Interviewer: The binder covers a patch of strands, a short helix and nearby loops on its target, a 2Fe-2S ferredoxin-type domain-containing protein from Gammaproteobacteria.

The target sequence is: MPQLNCIDPREQAIEVTFNPGETILQATHRAGVDGILAECGGGCSCATCHVILDHTWDGTLVGPSTQELDMLSFAVDPTPHSRLACQVELSDKHDGLSLSVAKRQY

The starting antibody Fv is: VH: QVQLVQSGAEVKKPGSSVKVSCKASGGTFKNYYIHWVRQAPGQGLEWIGRILPLTGFTNYNQKFKGRATITADKSTSTAYMELSSLRSEDTAVYYCARDEFFSSSGLDYWGQGTLVTVSS VL: QIQLTQSPSSLSASVGDRVTITCSASSSIYYMYWYQQKPGKAPKAWIYYTSNLQSGVPSRFSGSGSGTDYTLTISSLQPEDFATYYCQQDYYTPPTFGGGTKVEIK

Predicted complex (target, then binder):
């Protein structure tokens, strides 16, 4: 099974298995990763599923839509590698992807 | 305080190998990339490779064609770079540098550098 | 791989001068890093993500740019600013450095 390496707000590394076609939110929610609130349920209408991706994987990802970029402007302390977990779809080429949960969602 | 301390200078003959160490203190070692960058005398900076100790994931500059091997020992918070089949043009200062990829700060802490001199 | 071309390779300037260093990428990227290096010392992180100053960097430094063209500007050159400045990209693997710009006393 492919897996993510998630660093939670307490800097604990958690291995999260995923099914290709899932979003980061779906995989991390199923694994019980702390700190991803997703108050809108993954509809890209909030900024509370904020994660920071390992930029070495940028070539494997579909970049953020205009809607995601607009929502990210409301996230706490966004970076150039910030994404909304609900908007990042995973495939087999993402096995081993590392990410950090934002320290705060508010 | 984050600090990277490298092993001492080395003088090597062509065809031999060198292994440079980089001991990290402060922060959570396994969560950072350690990059290796060299600088030949009077020249600019040249990236060699990196490792994420958490996963063992590595990337290398193709210029080194398998001559460079980067490893990490999480138990000692130490990264290593081994360069084999040394040539005179490998004479350089070799730096390690930390990359906390999720904080956006780039190569924020650098080791002091290790001079490797390759001469016959 | 992305080639970075810095201009100029060296410059002479007086204390108080405004200095601009450019870095041109061979293909479009999203951000640039800058490093300061003094002789016999390791490089120091200086500017990250194009325009953000590292801790302790004086406010007379600024960074800007997008796409292929990035700049580092010193609004009023001080004696401690004489050094070599390197740009670096890490958007595409492998990371690459510019050739450096040496800033010298006129």
């Amino acid at each position: 099974m492919p897996q993510l390496n998630c660093i939670d707000p307490r800097e604990q590394a958690i291995e999260v298995t995923f099914n290709p076609g899932e979003t980061i939110l779906q995989a991390t929610h199923r694994a019980g990763v702390d700190g991803i609130l997703a108050e809108c349920g993954g509809g890209c209408s909030c900024a509370t599923c904020h994660v920071i991706l390992d930029h070495t994987w940028d070539g494997t990802l579909v970049g953020p839509s205009t809607q995601e970029l607009d929502m990210l402007s409301f996230a706490v302390d966004p970076t150039p590698h910030s994404r909304l977990a609900c908007q990042v779809e995973l495939s087999d080429k993402h096995d081993g992807l590392s990410l950090s949960v934002a320290k705060r969602q508010y | 305080q984050v600090q990277l301390v490298q092993s001492g200078a080395e003088v090597k003959k062509p065809g031999s190998s060198v292994k440079v160490s980089c001991k990290a203190s402060g922060g959570t070692f396994k969560n950072y990339y350690i990059h290796w960058v060299r600088q030949a005398p009077g020249q600019g900076l040249e990236w060699i490779g990196r490792i994420l100790p958490l996963t063992g994931f590595t990337n290398y500059n193709q210029k080194f064609k398998g001559r460079a091997t980067i490893t990490a020992d999480k138990s000692t918070s130490t990264a290593y770079m081994e360069l084999s089949s040394l040539r005179s043009e490998d004479t350089a200062v070799y730096y390690c540098a930390r990359d906390e990829f999720f904080s956006s700060s780039g190569l924020d802490y650098w080791g002091q550098g290790t001079l490797v001199t390759v001469s016959s | 791989q992305i080639q970075l071309t810095q201009s100029p390779s060296s410059l002479s300037a007086s204390v108080g001068d405004r200095v601009t260093i450019t870095c041109s990428a061979s293909s479009s990227i999203y951000y640039m890093y800058w490093y300061q290096q003094k002789p016999g010392k390791a490089p120091k992180a200086w500017i990250y993500y194009t325009s953000n100053l590292q801790s302790g960097v004086p406010s007379r430094f600024s960074g800007s740019g997008s796409g292929t063209d990035y700049t580092l500007t010193i609004s009023s050159l001080q004696p401690e600013d004489f050094a070599t400045y390197y740009c670096q990209q890490d958007y595409y693997t492998p990371p690459t450095f510019g050739g450096g710009t040496k800033v010298e006393i006129k």

How do they meet?

Designer: Numbering sequentially along each chain, the heavy-chain loops reach target strand residues such as I7 and L53, along with D54 and T56. The light-chain loops meet target H55, P80 and H81. All structures and binding effects here are computed, not measured.

Interviewer: What is the net effect of the swap heavy-chain F101L, in CDR-H3?

Designer: A large predicted gain in binding, making this variant the current lead. Phenylalanine lies against target I7, L53, D54 and S98. Leucine keeps only D54 but adds a backbone-to-backbone hydrogen bond with target H55. The binder shifts, shedding some outlying contacts while heavy-chain D99 engages H55. The smaller side chain may let the loop settle against the helix.

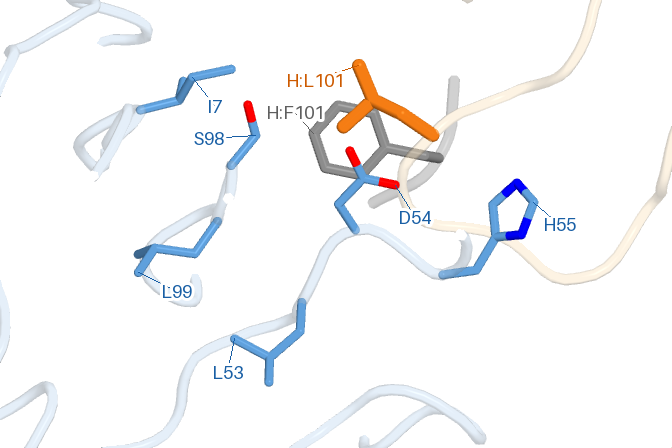
Heavy-chain F101L, with the old side chain gray, the new one orange, and target residues including I7, D54 and H55 blue. Dashes in these pictures mark polar contacts in a single prediction; the text goes by what most predictions agree on, which may be fewer bonds.

Interviewer: What do you predict for complex formation with heavy-chain N31F and F57K?

Designer: It is favoured, and both swaps join the current lead. In CDR-H1, phenylalanine reaches target I7 and E11 where asparagine had no stable partner. In CDR-H2, lysine gives up most of the contact with target W57. Covering hydrophobic I7 plausibly helps, but neither swap is tested alone.

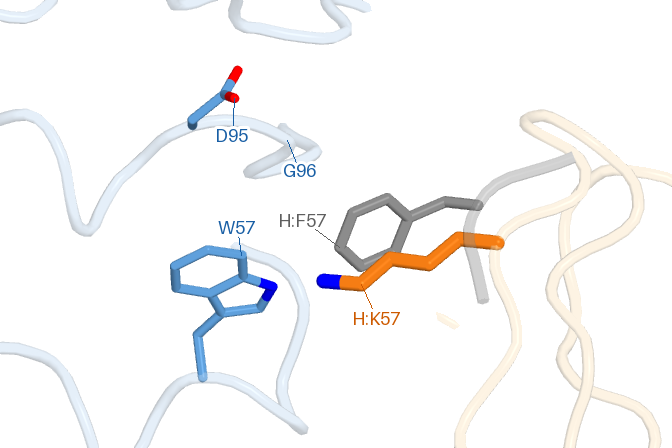
Heavy-chain F57K with target W57, D95 and G96.

Interviewer: Is binding worse or better with heavy-chain R50N?

Designer: Much worse, by prediction. This CDR-H2 arginine rests against target T56, and asparagine makes no lasting contact. It is probably too short to reach the helix.

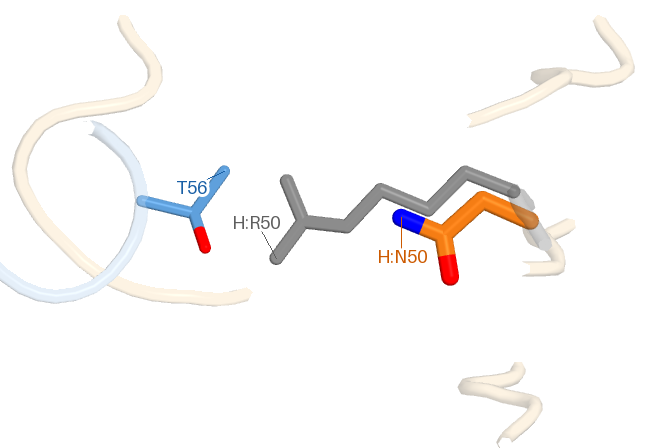
Heavy-chain R50N with target T56.

Interviewer: Does binding come through heavy-chain L101K and F102L intact?

Designer: No, it is predicted to weaken sharply. In the current lead, L101 bonds to the target's H55 backbone, while F102 nestles among target I7, I52 to D54, and S98 to S100. The variant cannot be placed reliably, so its contacts offer no explanation, and neither swap can be singled out.

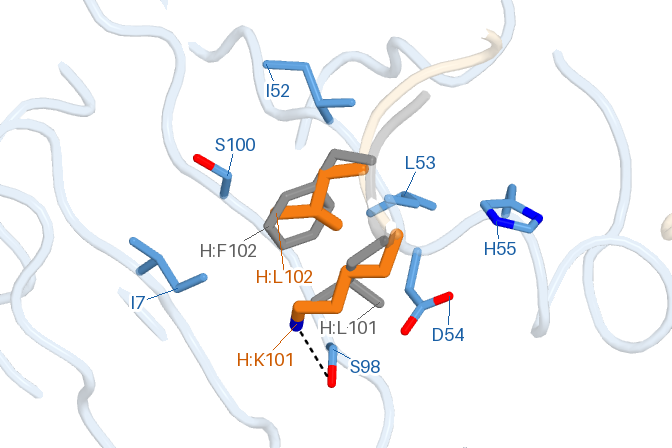
Heavy-chain L101K and F102L with target residues including I7, I52, H55 and S100.

Interviewer: What is the net effect of heavy-chain F102A alone?

Designer: A loss in predicted binding. Of that broad patch, alanine touches only target I52, and heavy-chain E100 loses its backbone hydrogen bond to target H55. New contacts with target E11 and P80 apparently cannot replace a ring spanning the strands.

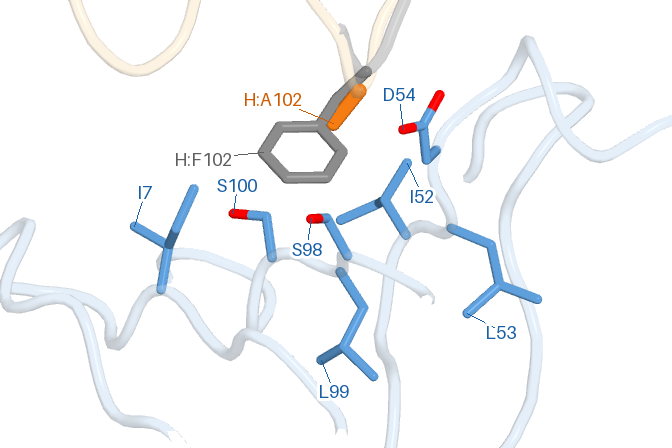
Heavy-chain F102A with target I7, I52 to D54, and S98 to S100.

Interviewer: How should light-chain Y49L and Y91Q affect complex formation?

Designer: It is predicted to be strongly disfavoured. In CDR-L2, leucine preserves the contact with target P80. In CDR-L3, tyrosine lies against target D58 and G59 and bonds to the G59 backbone, whereas glutamine only grazes G59. That is the more visible loss, though either swap could contribute.

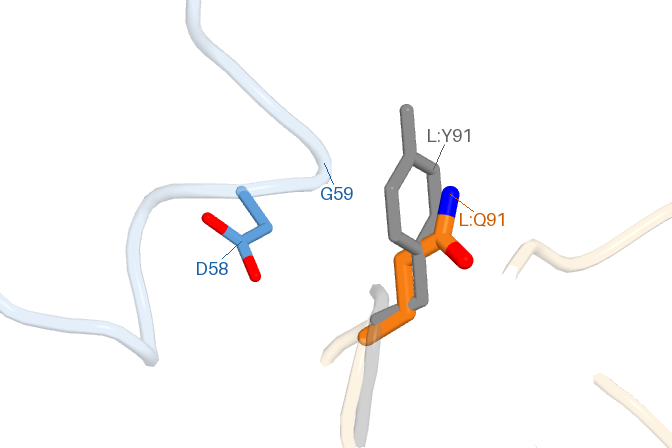
Light-chain Y91Q with target D58 and G59.

Interviewer: Is binding worse or better with heavy-chain D99T and S103N?

Designer: Worse, in the model. Threonine still touches target H55 but lacks aspartate's hydrogen bond, and asparagine loses serine's faint contacts with target H55 and H81. The backbone bonds from heavy-chain E100 and L101 to H55 also disappear, suggesting that the pair unsettles CDR-H3.

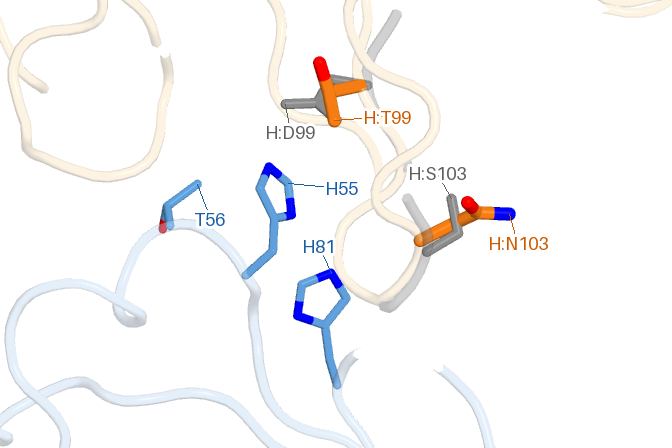
Heavy-chain D99T and S103N with target H55, T56 and H81.

Interviewer: Does binding survive heavy-chain L52I intact?

Designer: Yes, predicted binding is about the same, and the current lead stays. Both isomers merely brush target S98 from CDR-H2. A few neighbouring contacts with target N5, D54 and S98 drop away without evident cost.

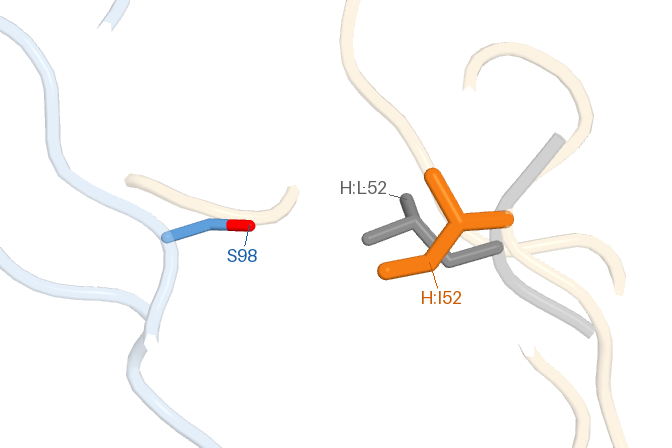
Heavy-chain L52I with target S98.

Interviewer: What is the net effect of light-chain Y91A?

Designer: A predicted loss in binding. Alanine retains the backbone hydrogen bond with target G59 but loses the ring's packing against D58 and G59. Glycine leaves the helix backbone exposed, which probably suits a flat aromatic partner.

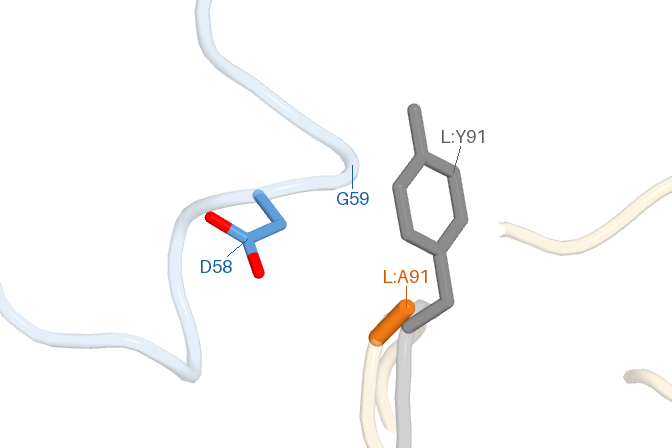
Light-chain Y91A with target D58 and G59.

Interviewer: What do you expect for complex formation with light-chain Y49V?

Designer: It is predicted to be disfavoured. Tyrosine leans on target P80, a common pairing of aromatic ring and proline, while valine has no consistent contact. Since leucine does touch P80 from this position, valine seems to lack the reach.

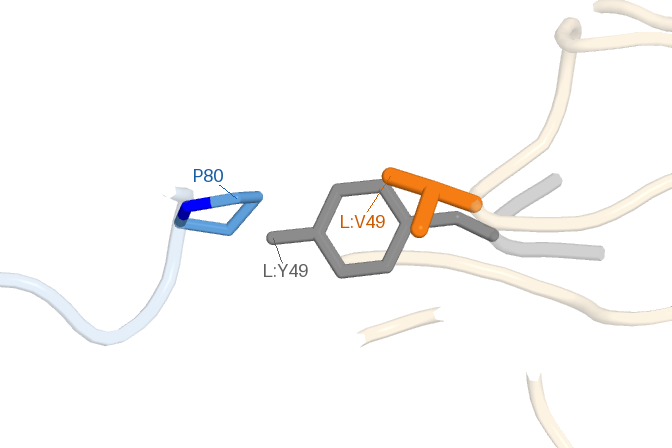
Light-chain Y49V with target P80.

Interviewer: Is binding worse or better with heavy-chain Y33R?

Designer: Predicted binding is worse. This CDR-H1 tyrosine packs against and hydrogen-bonds to both target D54 and T56. Arginine forms a salt bridge with D54 and still touches T56, but the T56 hydrogen bond goes, as do two CDR-H3 backbone bonds to target H55. Matching the charge apparently does not repay the disturbed fit.

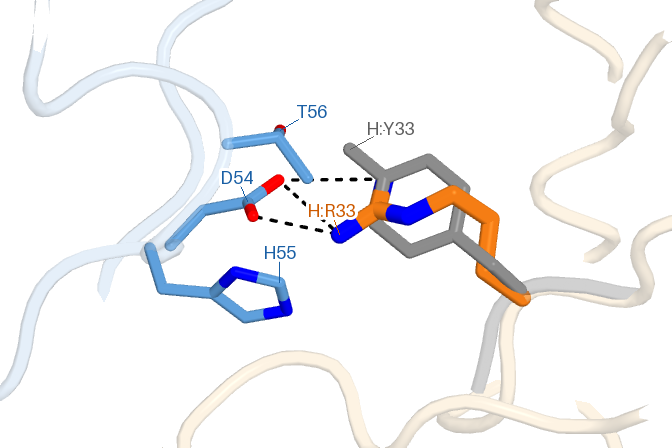
Heavy-chain Y33R with target D54, H55 and T56.

Interviewer: Does binding stay intact with heavy-chain D99L?

Designer: Yes, it is computed to be about level, so the current lead stands. Leucine stays against target H55 without aspartate's hydrogen bond. Heavy-chain S103 and light-chain Y31 gain bonds to H55, which may offset that loss and others at H55 and T56.

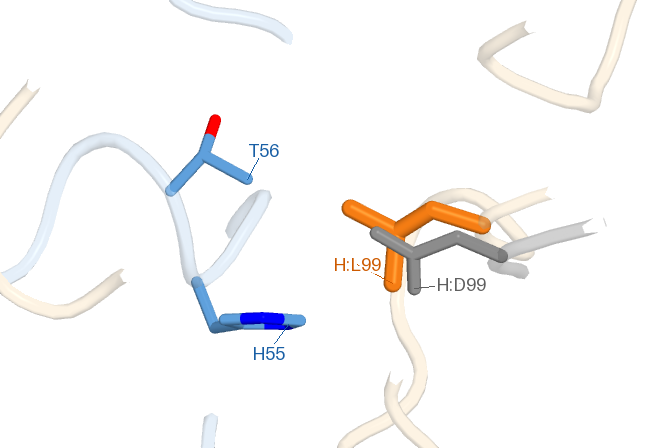
Heavy-chain D99L with target H55 and T56.

Interviewer: What is the net effect of heavy-chain Y33R together with E100Q?

Designer: A loss in modelled binding. Arginine again trades tyrosine's hydrogen bonding for a salt bridge with target D54. Glutamine only skims target H55, and the backbone bonds from heavy-chain positions 100 and 101 are again missing. This resembles Y33R alone, with no sign of rescue.

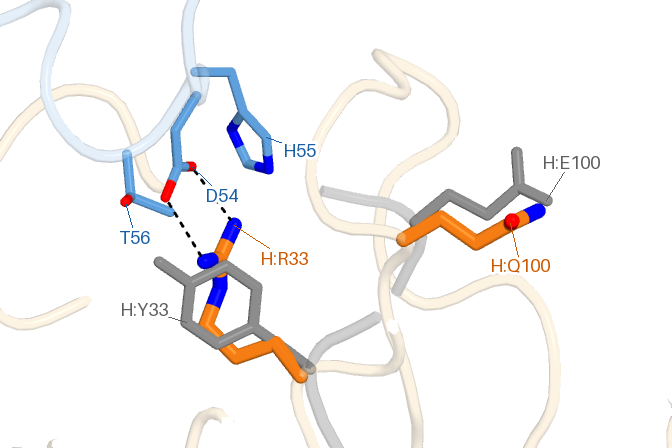
Heavy-chain Y33R and E100Q with target D54, H55 and T56.

Interviewer: How should heavy-chain F102S affect complex formation?

Designer: It is expected to be disfavoured. Serine touches target I52 and hydrogen-bonds to its backbone and to target S100, but abandons the rest of phenylalanine's patch. Taken with alanine, this suggests that broad nonpolar coverage matters more here than added polar bonds.

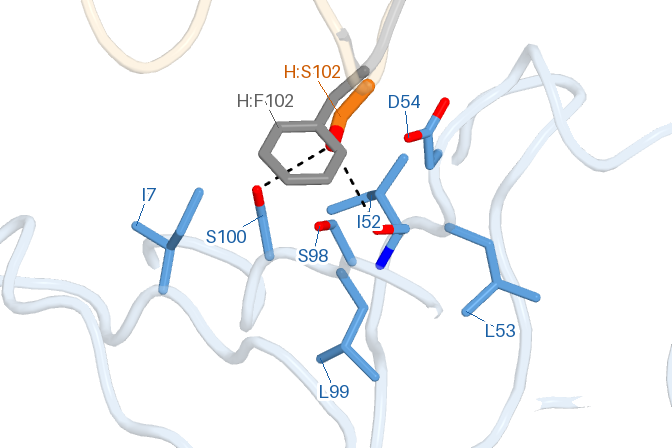
Heavy-chain F102S with target residues including I7, I52 and S100.

Interviewer: Is binding worse or better with light-chain Y31R?

Designer: Better, by prediction, and this variant becomes the current lead. The CDR-L1 tyrosine touches and hydrogen-bonds to target D58. Arginine keeps the packing, forms a salt bridge with D58 and bonds to the target's H55 backbone. Heavy-chain S104 also exchanges packing for a hydrogen bond at target H81. A long, positive side chain seems well suited to this acidic spot.

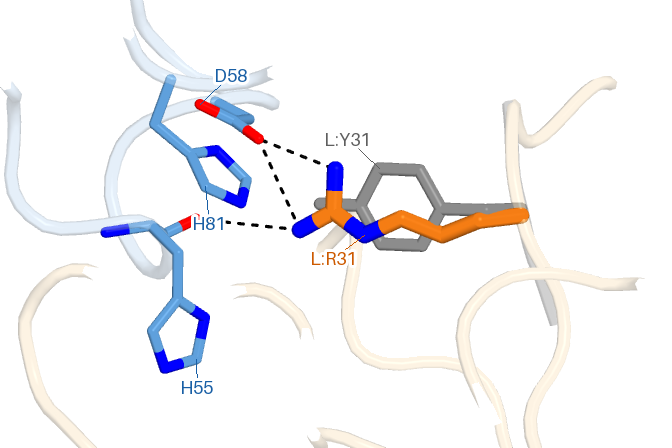
Light-chain Y31R with target H55, D58 and H81.

Interviewer: Does binding survive heavy-chain L101T intact?

Designer: Yes, and it is predicted to improve, so the swap is carried forward. Threonine keeps the contact with target D54 and the backbone bond with H55, while letting go of S98. The contacts alone do not explain the gain, though a smaller, polar residue may sit more comfortably beside aspartate.

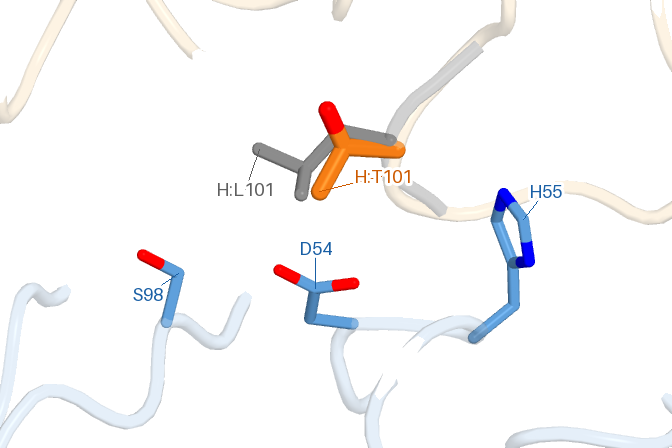
Heavy-chain L101T with target D54, H55 and S98.

Interviewer: What is the net effect of heavy-chain Y33L with light-chain D90Y?

Designer: A large predicted loss in binding. Leucine touches target H55 and T56 but cannot make tyrosine's hydrogen bonds to D54 and T56. The new CDR-L3 tyrosine meets H55 more fully than aspartate does, while light-chain Y91 loses its backbone bond to target G59. The lost bonds may outweigh the new packing, but the swaps' effects cannot be separated.

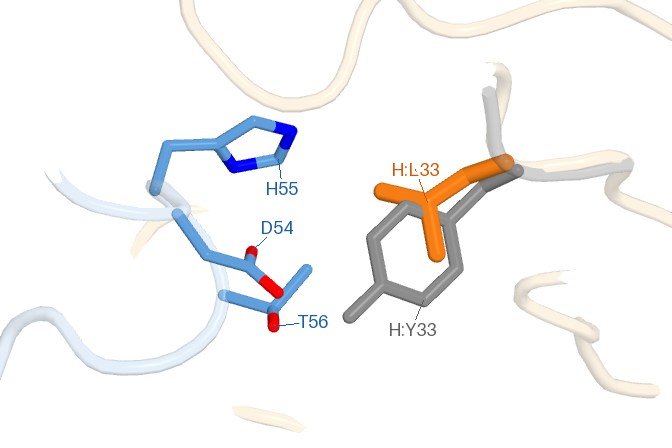
Heavy-chain Y33L with target D54, H55 and T56.

Interviewer: Which design comes out best overall?

Designer: The one carrying heavy-chain N31F, F57K and F101T with light-chain Y31R. Its predicted binding is far better than the starting design's, and its interface is modelled with confidence.

Its sequence is: VH: QVQLVQSGAEVKKPGSSVKVSCKASGGTFKFYYIHWVRQAPGQGLEWIGRILPLTGKTNYNQKFKGRATITADKSTSTAYMELSSLRSEDTAVYYCARDETFSSSGLDYWGQGTLVTVSS VL: QIQLTQSPSSLSASVGDRVTITCSASSSIYRMYWYQQKPGKAPKAWIYYTSNLQSGVPSRFSGSGSGTDYTLTISSLQPEDFATYYCQQDYYTPPTFGGGTKVEIK

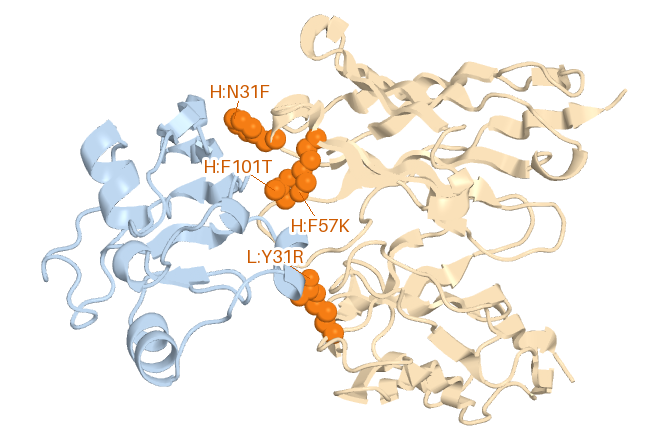
The whole final complex, with the target pale blue, the binder pale orange, and side chains that differ from the start as orange spheres.

Interviewer: What does this target want from a binder?

Designer: The predictions favour a large hydrophobic ring at heavy-chain 102, covering the target's strands, beside a smaller residue such as threonine at 101, whose backbone bonds to target H55. Around target D54 and T56, they favour a hydrogen-bonding tyrosine at heavy-chain 33 and a long arginine at heavy-chain 50. Heavy-chain F31 and K57 are supported only as a pair.

On the light-chain side, they favour arginine at 31 for target D58, tyrosine at 91 over target D58 and G59, and tyrosine at 49 against target P80. There is some latitude at heavy-chain 52 and 99, which accept isoleucine and leucine respectively.

They argue against shrinking the aromatics at heavy-chain 102 and light-chain 49 and 91, shortening heavy-chain R50, or gaining a salt bridge at the expense of the hydrogen bonds around target D54 to T56.